Heavy- and light-chain variants of an antibody Fv against a Bradyrhizobium aminotransferase

The target is an aminotransferase class I/II-fold pyridoxal phosphate-dependent enzyme from Bradyrhizobium; the sequence shown may be one domain of it. Every statement about structure or binding here comes from computational prediction, not from measurement. Residues are numbered sequentially along each chain.

Target: MLTGDQSFVGETVATYRARRDRTLARINAIPGLSCRPPDGAFYLYVNCAGLIGRMTLAGTRLESDSDVVMHLLEAAGVAVVQGTAYGLSPFFRASIATSQSALDEGTDRIARAVAELR

Starting antibody, heavy and light variable domains: VH: EVQLVESGGGVVQPGGSLRLSCAASGFDFSEYSMSWIRQAPGKGLEWVSGITALGSLKYYRDSVKGRFTISRDNSRKTLYLQMNSLRAEDTAVYYCARVDNGPDLLDTLDYWGQGTTVTVSS VL: DIVMTQTPLSLPVTPGEPASISCRSNQDLVGYKDNVFLEWYLQKPGQSPRLLIYKASKRFSGVPDRFSGSGAGTDFTLRISRVEAEDVGVYYCMQNLQVPFTFGQGTKVDIK

Backbone model:
């Protein structure tokens, strides 16, 4: 019975909470991004208003969260969902339902992509 | 200690090809963007091309677009420049440089190799 | 492309004396949050270039404090307060606001 192994369930929940908290802190350390603690365990809703109006090295101005999402995909290889797609602008949604090493790499890539902006 | 060592230079006829390599050691290569800079004999410095840490974006000066291809192999800690359709004006010493884009450094060219010489002559 | 213009192109100096190099851009080098995308490099005879100054005024690690940078917008200065024999070489400014990154023509500093 799945309810009979509560030590396994407790470890899984604690693992997702630890991933959430660490990733949240790392996102909030990136200039131009901010994120409130989410109600759920599997997504961060990241405010990217601080990136709107900045320029890529190639001269493209970021004018929307869709432009931010495209930049993260092109510069960092990170796929996130633009807030315009779910009615919340200027935000993007990032999944935290993966390993801590994948989250750390993803947030490092986001930080580097943001650091390219002028 | 950060080290960058270029190789692959040589003498080639116009229209020919060369592939430059830059072997990196002493730092986590996959964390840094890289650039190629060249210097023609008796002339100043000229930025040629750049590539992001994971190779996702590549940039070129206009005079080499379509002829040169920058690439990297992070598992081998090596940067490359494939140079095709070479012209006399591509004659130069070619340097690789590490780009440090940490929070304070704003994409500085903080370490340079010693250079490799490319000569394009008929 | 952003054009970087250095003056003078040749600067003979006597050791112990100050030296000053000007660099001008044809457009503003200030980006987001007033970051300044201007750098100075030194190429000593027979050597690769090395970074001296970034953000127009910040010395890179290991650069002696006799080197200082100043300026904003489009007009920048590198100053050497007391030139030493080891400071000979060609000095370049570079903008890294946008690609292609571009250098000034270089200023050759020689001992007179």
């Amino acid at each position: 019975m799945l309810t009979g192994d509560q030590s396994f369930v407790g470890e899984t929940v604690a693992t997702y909470r630890a991933r959430r908290d660490r990733t949240l802190a790392r996102i909030n350390a990136i200039p131009g991004l901010s994120c409130r603690p989410p109600d759920g365990a599997f997504y961060l809703y990241v405010n990217c208003a601080g990136l709107i109006g900045r320029m890529t090295l190639a001269g493209t101005r970021l004018e929307s969260d869709s432009d931010v999402v495209m930049h993260l995909l092109e510069a960092a290889g990170v796929a996130v969902v633009q807030g315009t797609a779910y009615g919340l602008s200027p935000f993007f949604r990032a999944s935290i339902a993966t390993s801590q090493s994948a989250l750390d790499e993803g947030t490092d890539r986001i930080a580097r992509a943001v650091a390219e902006l002028r | 200690e950060v080290q960058l060592v270029e190789s692959g230079g040589g003498v080639v006829q116009p229209g020919g090809s060369l592939r430059l390599s830059c072997a990196a050691s002493g730092f986590d290569f996959s964390e840094y963007s890289m650039s190629w800079i060249r210097q023609a004999p008796g002339k100043g410095l000229e930025w040629v091309s750049g590539i992001t840490a994971l190779g996702s974006l590549k940039y070129y000066r206009d005079s080499v677009k379509g002829r040169f291809t920058i690439s990297r192999d992070n598992s081998r800690k090596t940067l490359y420049l494939q140079m095709n359709s070479l012209r006399a004006e591509d004659t130069a010493v070619y340097y690789c440089a590490r780009v440090d884009n940490g929070p304070d450094l704003l994409d500085t060219l903080d370490y340079w190799g010693q250079g490799t010489t490319v000569t394009v002559s008929s | 492309d952003i054009v970087m213009t250095q003056t003078p192109l040749s600067l003979p100096v006597t050791p112990g004396e100050p030296a000053s190099i000007s660099c001008r851009s044809n457009q503003d080098l200030v980006g987001y949050k007033d970051n300044v995308f201007l750098e100075w490099y030194l190429q000593k005879p027979g050597q690769s270039p090395r970074l001296l100054i970034y953000k127009a005024s910040k010395r890179f690690s290991g650069v002696p404090d006799r080197f200082s940078g100043s300026g904003a917008g489009t007009d920048f200065t590198l100053r050497i307060s007391r030139v030493e024999a080891e400071d000979v070489g060609v000095y370049y400014c570079m903008q890294n606001l946008q690609v292609p990154f571009t250098f000034g023509q270089g200023t050759k500093v020689d001992i007179k």

The first variant carried three mutations: L54I and L57F in heavy CDR-H2, and F37Y in light CDR-L1. Together they were predicted to be deleterious, so the starting antibody remained the reference. There, heavy L54 packed against target R109, heavy L57 lay against target E74 and A75, and light F37 covered target R118. The variant's modelled placement was too uncertain for its new contacts to be read. All three changes were conservative, and the contacts do not show which one did the harm.

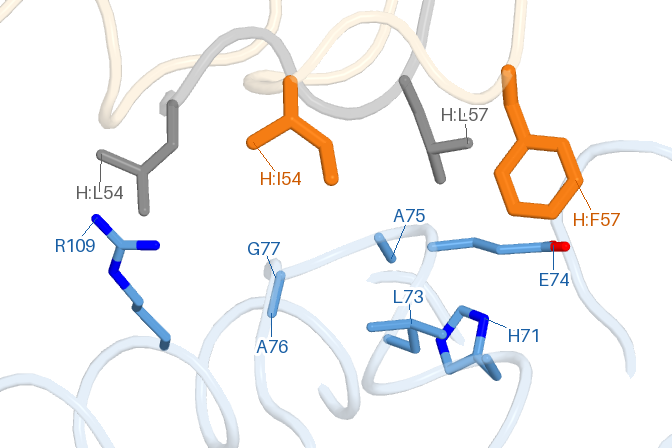
Heavy L57F and L54I near target E74, A75 and R109, with the old side chains in gray, the new ones in orange and the target's residues in blue. Only one of the repeated predictions is pictured each time, with dashes for its possible hydrogen bonds; the text follows the consensus of the predictions, so the two can differ.

The next variant paired D107Q in heavy CDR-H3 with F101W in light CDR-L3. The predicted effect was negative, and the reference stayed as it was. Heavy D107 had formed a salt bridge with target R118, while light F101 had packed on target L57. Glutamine is polar but uncharged, so it cannot replace that salt bridge, which may explain part of the loss. The new pose was again unreliable, and the light-chain change could equally have contributed.

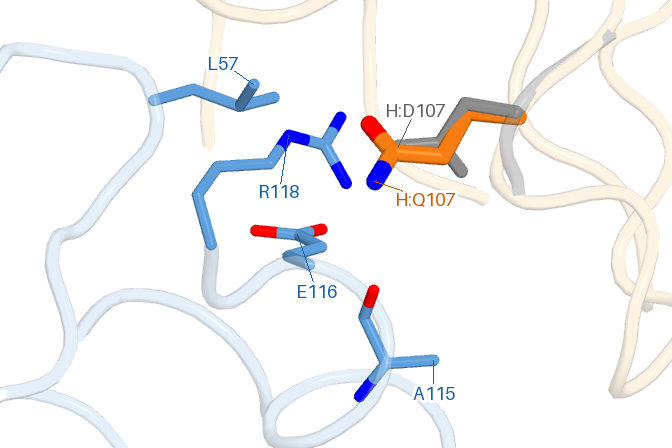
Heavy D107Q near target L57, A115, E116 and R118, with the variant laid onto the earlier design's pose.

A single mutation followed: Q98I in light CDR-L3. It was predicted to improve binding, and the variant became the new reference. Light Q98 had made only a glancing contact with target L57; I98 packed against both M55 and L57, and neighboring light L97 also reached M55. Backbone hydrogen bonds from light N96 and L97 to target R118 disappeared from the model, yet the prediction still improved. A likely reason is that a greasy side chain suits these nonpolar target residues better than a polar one.

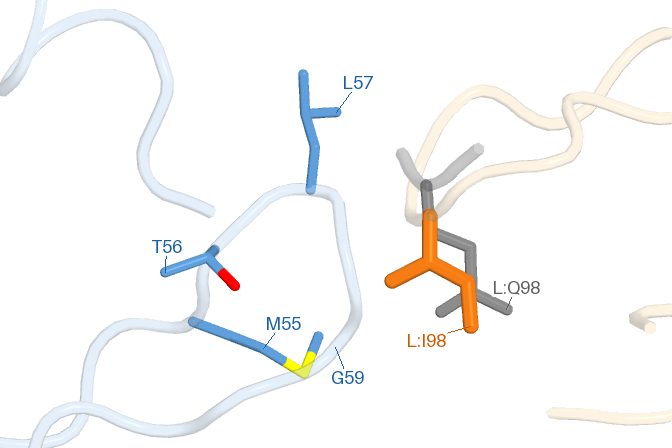
Light Q98I near target M55, T56, L57 and G59.

Two heavy-chain mutations were then added, G55L in CDR-H2 and N101I in CDR-H3. Predicted affinity rose, and both were carried forward. G55 had no steady contact with the target, whereas L55 packed on target A75 and A76, with heavy L54 now also touching A76. I101 merely grazed target R112, much as N101 had grazed A115 and E116. The two light-chain backbone hydrogen bonds to R118 returned, while heavy S56 lost its hydrogen bond to the backbone of A75 and heavy L57 its packing on E74. The added nonpolar contact at position 55 is a plausible source of the gain, but the pair was never separated.

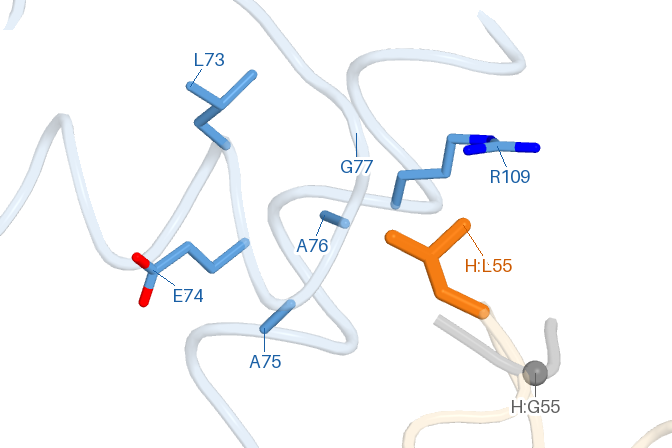
Heavy G55L near target L73, E74, A75, A76, G77 and R109.

Heavy L106W in CDR-H3 was combined with light F37D in CDR-L1 and light F101W in CDR-L3. This variant was predicted to be strongly deleterious and was set aside. In the reference, heavy L106 had no steady target contact, light F37 packed on target R118, and light F101 packed on target L57. F37D gives up an aromatic surface, and both tryptophans are bulkier than the residues they replace; any of these could have hurt. With no dependable pose, the contacts cannot divide the blame.

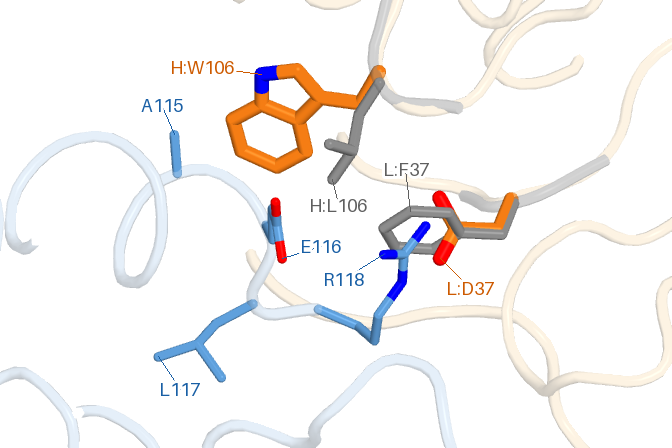
Heavy L106W and light F37D near target A115, E116, L117 and R118, with the variant laid onto the earlier design's pose.

S30D, in heavy CDR-H1, was tested alone. Its predicted effect was neutral, and the reference kept its serine. Both S30 and D30 only brushed target R112. An acid near an arginine might be expected to help, but no salt bridge appeared in the model, which fits the lack of change.

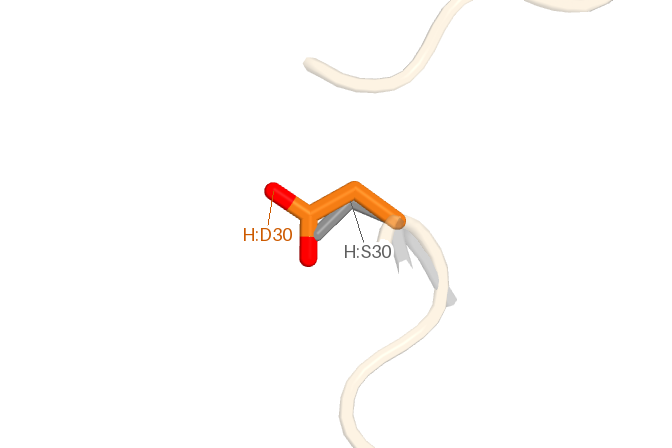
Heavy S30D, with no target residue close enough to be drawn.

Another variant joined A53E in heavy CDR-H2, D107W in heavy CDR-H3 and V99I in light CDR-L3. Predicted affinity fell sharply, leaving the reference unchanged. Heavy A53 had lightly touched target R112, heavy D107 had both packed on and salt-bridged target R118, and light V99 had held target L57 through packing and a backbone-to-backbone hydrogen bond. Tryptophan cannot supply the charge that D107 offered R118, a possible factor. The new pose could not be trusted, so the three effects remain tangled.

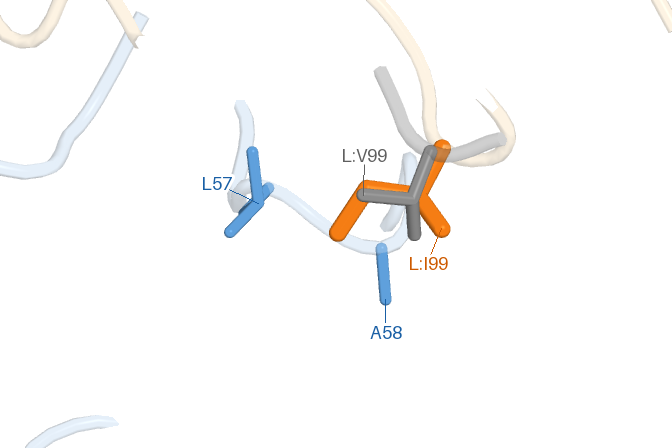
Light V99I near target L57 and A58, with the variant laid onto the earlier design's pose.

E31L in heavy CDR-H1 and L57N in heavy CDR-H2 came next. The pair was predicted to be beneficial, and both mutations entered the reference. E31 had formed a salt bridge with target R112, which L31 replaced with only a light touch. Meanwhile L57, which had been making slight contact with target E74 and A75, gave way to N57, whose side chain hydrogen-bonded to the backbone of E74. The light N96 backbone hydrogen bond to R118 was lost. The polar contact from N57 may have outweighed the lost salt bridge, though neither change was tried alone.

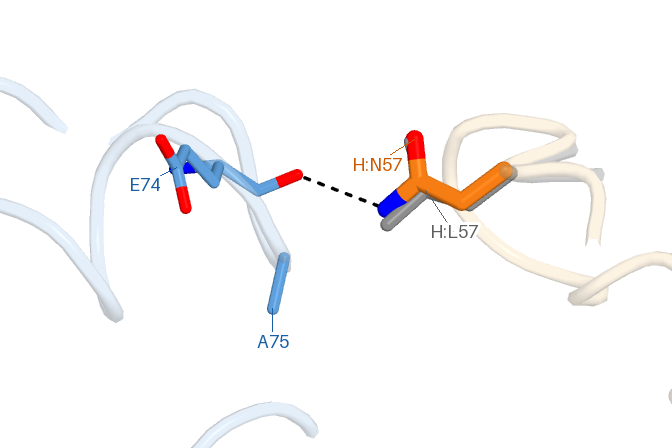
Heavy L57N near target E74 and A75.

The single mutation L106G, in heavy CDR-H3, was predicted to be neutral, so L106 was retained. The leucine had only skimmed target R118, and the glycine made no steady contact. Removing a side chain that contributed so little would be expected to change little.

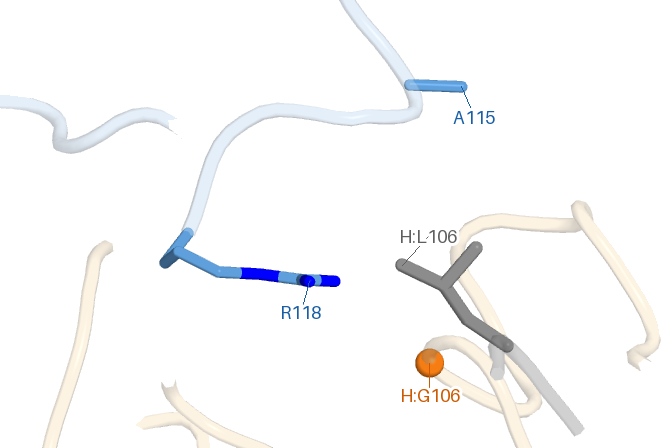
Heavy L106G near target A115 and R118.

D107Y, also in heavy CDR-H3, was tested on its own. It left predicted affinity about the same, and the reference kept D107. The salt bridge to target R118 vanished, but Y107 packed on target L57. Elsewhere, heavy I101 packed on target A115 and E116, and the backbone of heavy L31 hydrogen-bonded to R112, while light V99 lost its packing on L57. Tyrosine's aromatic contact may have roughly compensated for the missing charge pair.

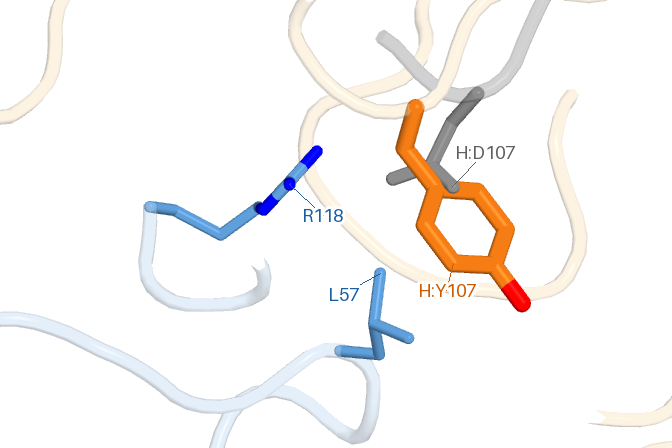
Heavy D107Y near target L57 and R118.

Two neighboring changes in heavy CDR-H2, L54V and L55R, made up the next variant. It was predicted to impair binding and was not adopted. V54 still packed on target A76, R109 and R112, just as L54 had. R55 kept the packing on A75 and A76, extended it to G77, and added a side-chain hydrogen bond to the backbone of E74; light N96 also regained its backbone hydrogen bond to R118. The listed contacts therefore do not explain the decline.

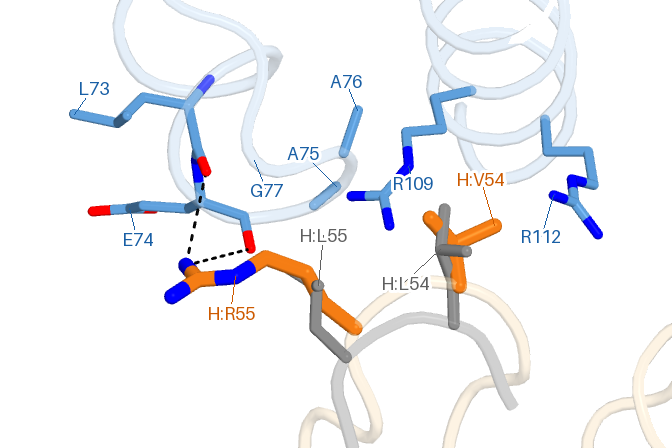
Heavy L55R and L54V near target L73, E74, A75, A76, G77, R109 and R112.

Heavy L31E in CDR-H1, heavy T52R in CDR-H2 and light V36A in CDR-L1 were introduced together. The variant was predicted to be beneficial and became the new reference with all three mutations. E31 restored the salt bridge with target R112. T52 had barely met target E116, whereas R52 formed a salt bridge with it and packed on L57. Position 36 made no steady target contact with either residue, and the light N96 backbone hydrogen bond to R118 returned. Two opposite-charge pairings offer a reasonable explanation, although their separate shares are unknown.

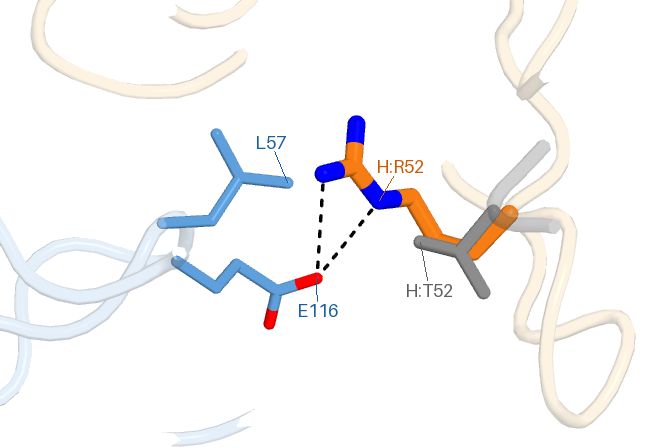
Heavy T52R near target L57 and E116.

The next set was heavy L54V in CDR-H2, light Y32G in CDR-L1 and light F101Y in CDR-L3. The predicted effect was strongly negative, and the reference stood. V54 preserved the packing on target A76, R109 and R112, and Y101 still packed on L57. G32, however, lost both the packing on target R54 and the backbone-to-backbone hydrogen bond with R118. Light I98 also lost contact with G59, while heavy L55 gained G77 and heavy L106 gained E116. The missing tyrosine side chain is the most visible loss, but the combination does not prove it was the cause.

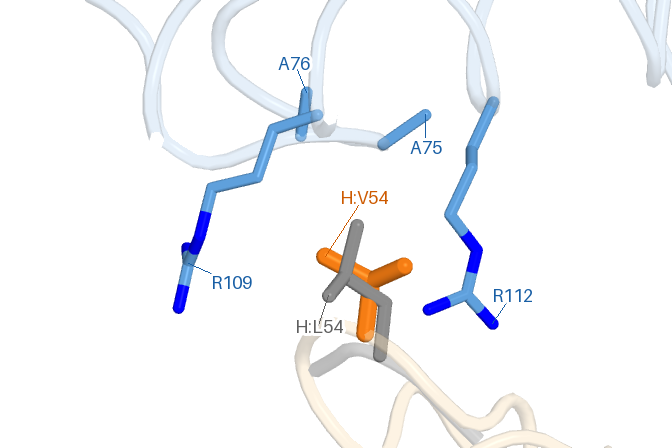
Heavy L54V near target A75, A76, R109 and R112.

Heavy L55G and N57L, both in CDR-H2, were combined with light I98Q in CDR-L3. Predicted affinity dropped sharply, and none of the three was kept. G55 lost the packing on target A75 and A76. L57 packed on E74 and A75 but gave up N57's hydrogen bond to the E74 backbone. Q98 only skimmed L57, G59 and R118, where I98 had packed on M55, L57 and G59. New packing by heavy I101 on E116 and light Y32 on R118 did not rescue the variant. Less nonpolar contact at positions 55 and 98 probably contributed.

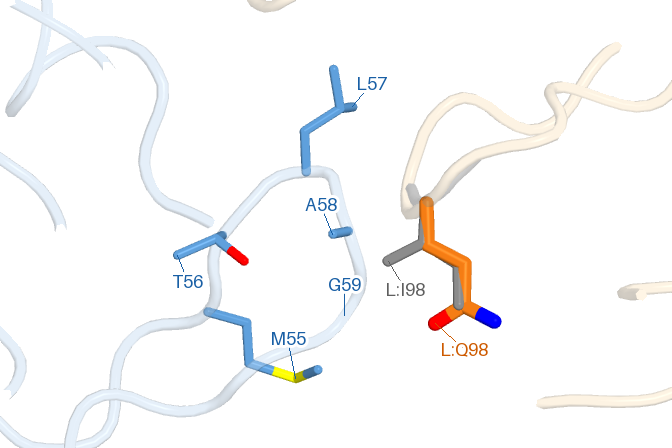
Light I98Q near target M55, T56, L57, A58 and G59.

The best design overall was the reference formed by adding heavy L31E and T52R with light V36A. It was predicted to be far better than the start, from which it differs by heavy T52R, G55L, L57N and N101I, and light V36A and Q98I.

Final antibody, heavy and light variable domains: VH: EVQLVESGGGVVQPGGSLRLSCAASGFDFSEYSMSWIRQAPGKGLEWVSGIRALLSNKYYRDSVKGRFTISRDNSRKTLYLQMNSLRAEDTAVYYCARVDIGPDLLDTLDYWGQGTTVTVSS VL: DIVMTQTPLSLPVTPGEPASISCRSNQDLVGYKDNAFLEWYLQKPGQSPRLLIYKASKRFSGVPDRFSGSGAGTDFTLRISRVEAEDVGVYYCMQNLIVPFTFGQGTKVDIK

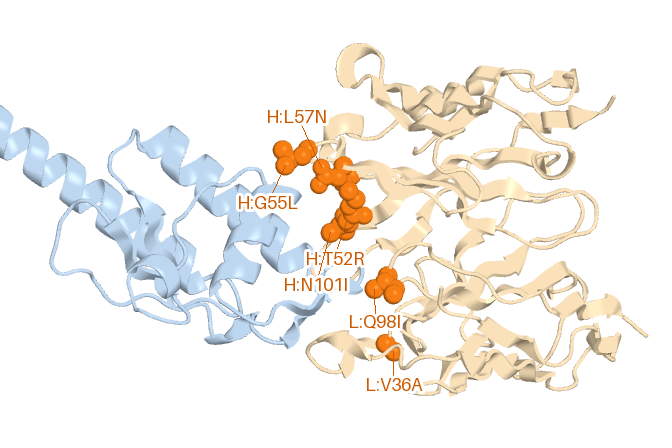
The whole final complex, with the target in pale blue, the antibody in pale orange, and the side chains that differ from the start as orange spheres.

The predictions favor a binder that matches a nonpolar patch flanked by charged residues. The clearest lesson is at light 98, where isoleucine alone improved on glutamine: target M55 and L57 want a greasy partner. Heavy L55 plausibly does similar work against A75 and A76; glycine and arginine there appeared only in losing combinations. At heavy 57, asparagine reaches the E74 backbone and is favored over leucine or phenylalanine, though always in mixed sets.

Charge matters at the edges. Heavy R52 suits target E116, and heavy E31 suits R112, but leucine at 31 also appeared in an improved pair, so that salt bridge seems helpful rather than essential. Heavy D107 pairs with R118, yet tyrosine was predicted to do about as well; glutamine and tryptophan occurred only in losing sets.

On the light chain, Y32, F37, V99 and F101 are best kept, along with the backbone contacts of N96 and L97 to R118. Every variant that altered one of those four side chains was predicted to be worse, but none tested them singly. Heavy L54 calls for similar caution, since valine kept its contacts and still lost in company. Heavy 30 and 106 appear tolerant of the single changes tried. What to avoid is trading nonpolar contact for polar or missing side chains near M55 and L57, and changing several contact residues at once.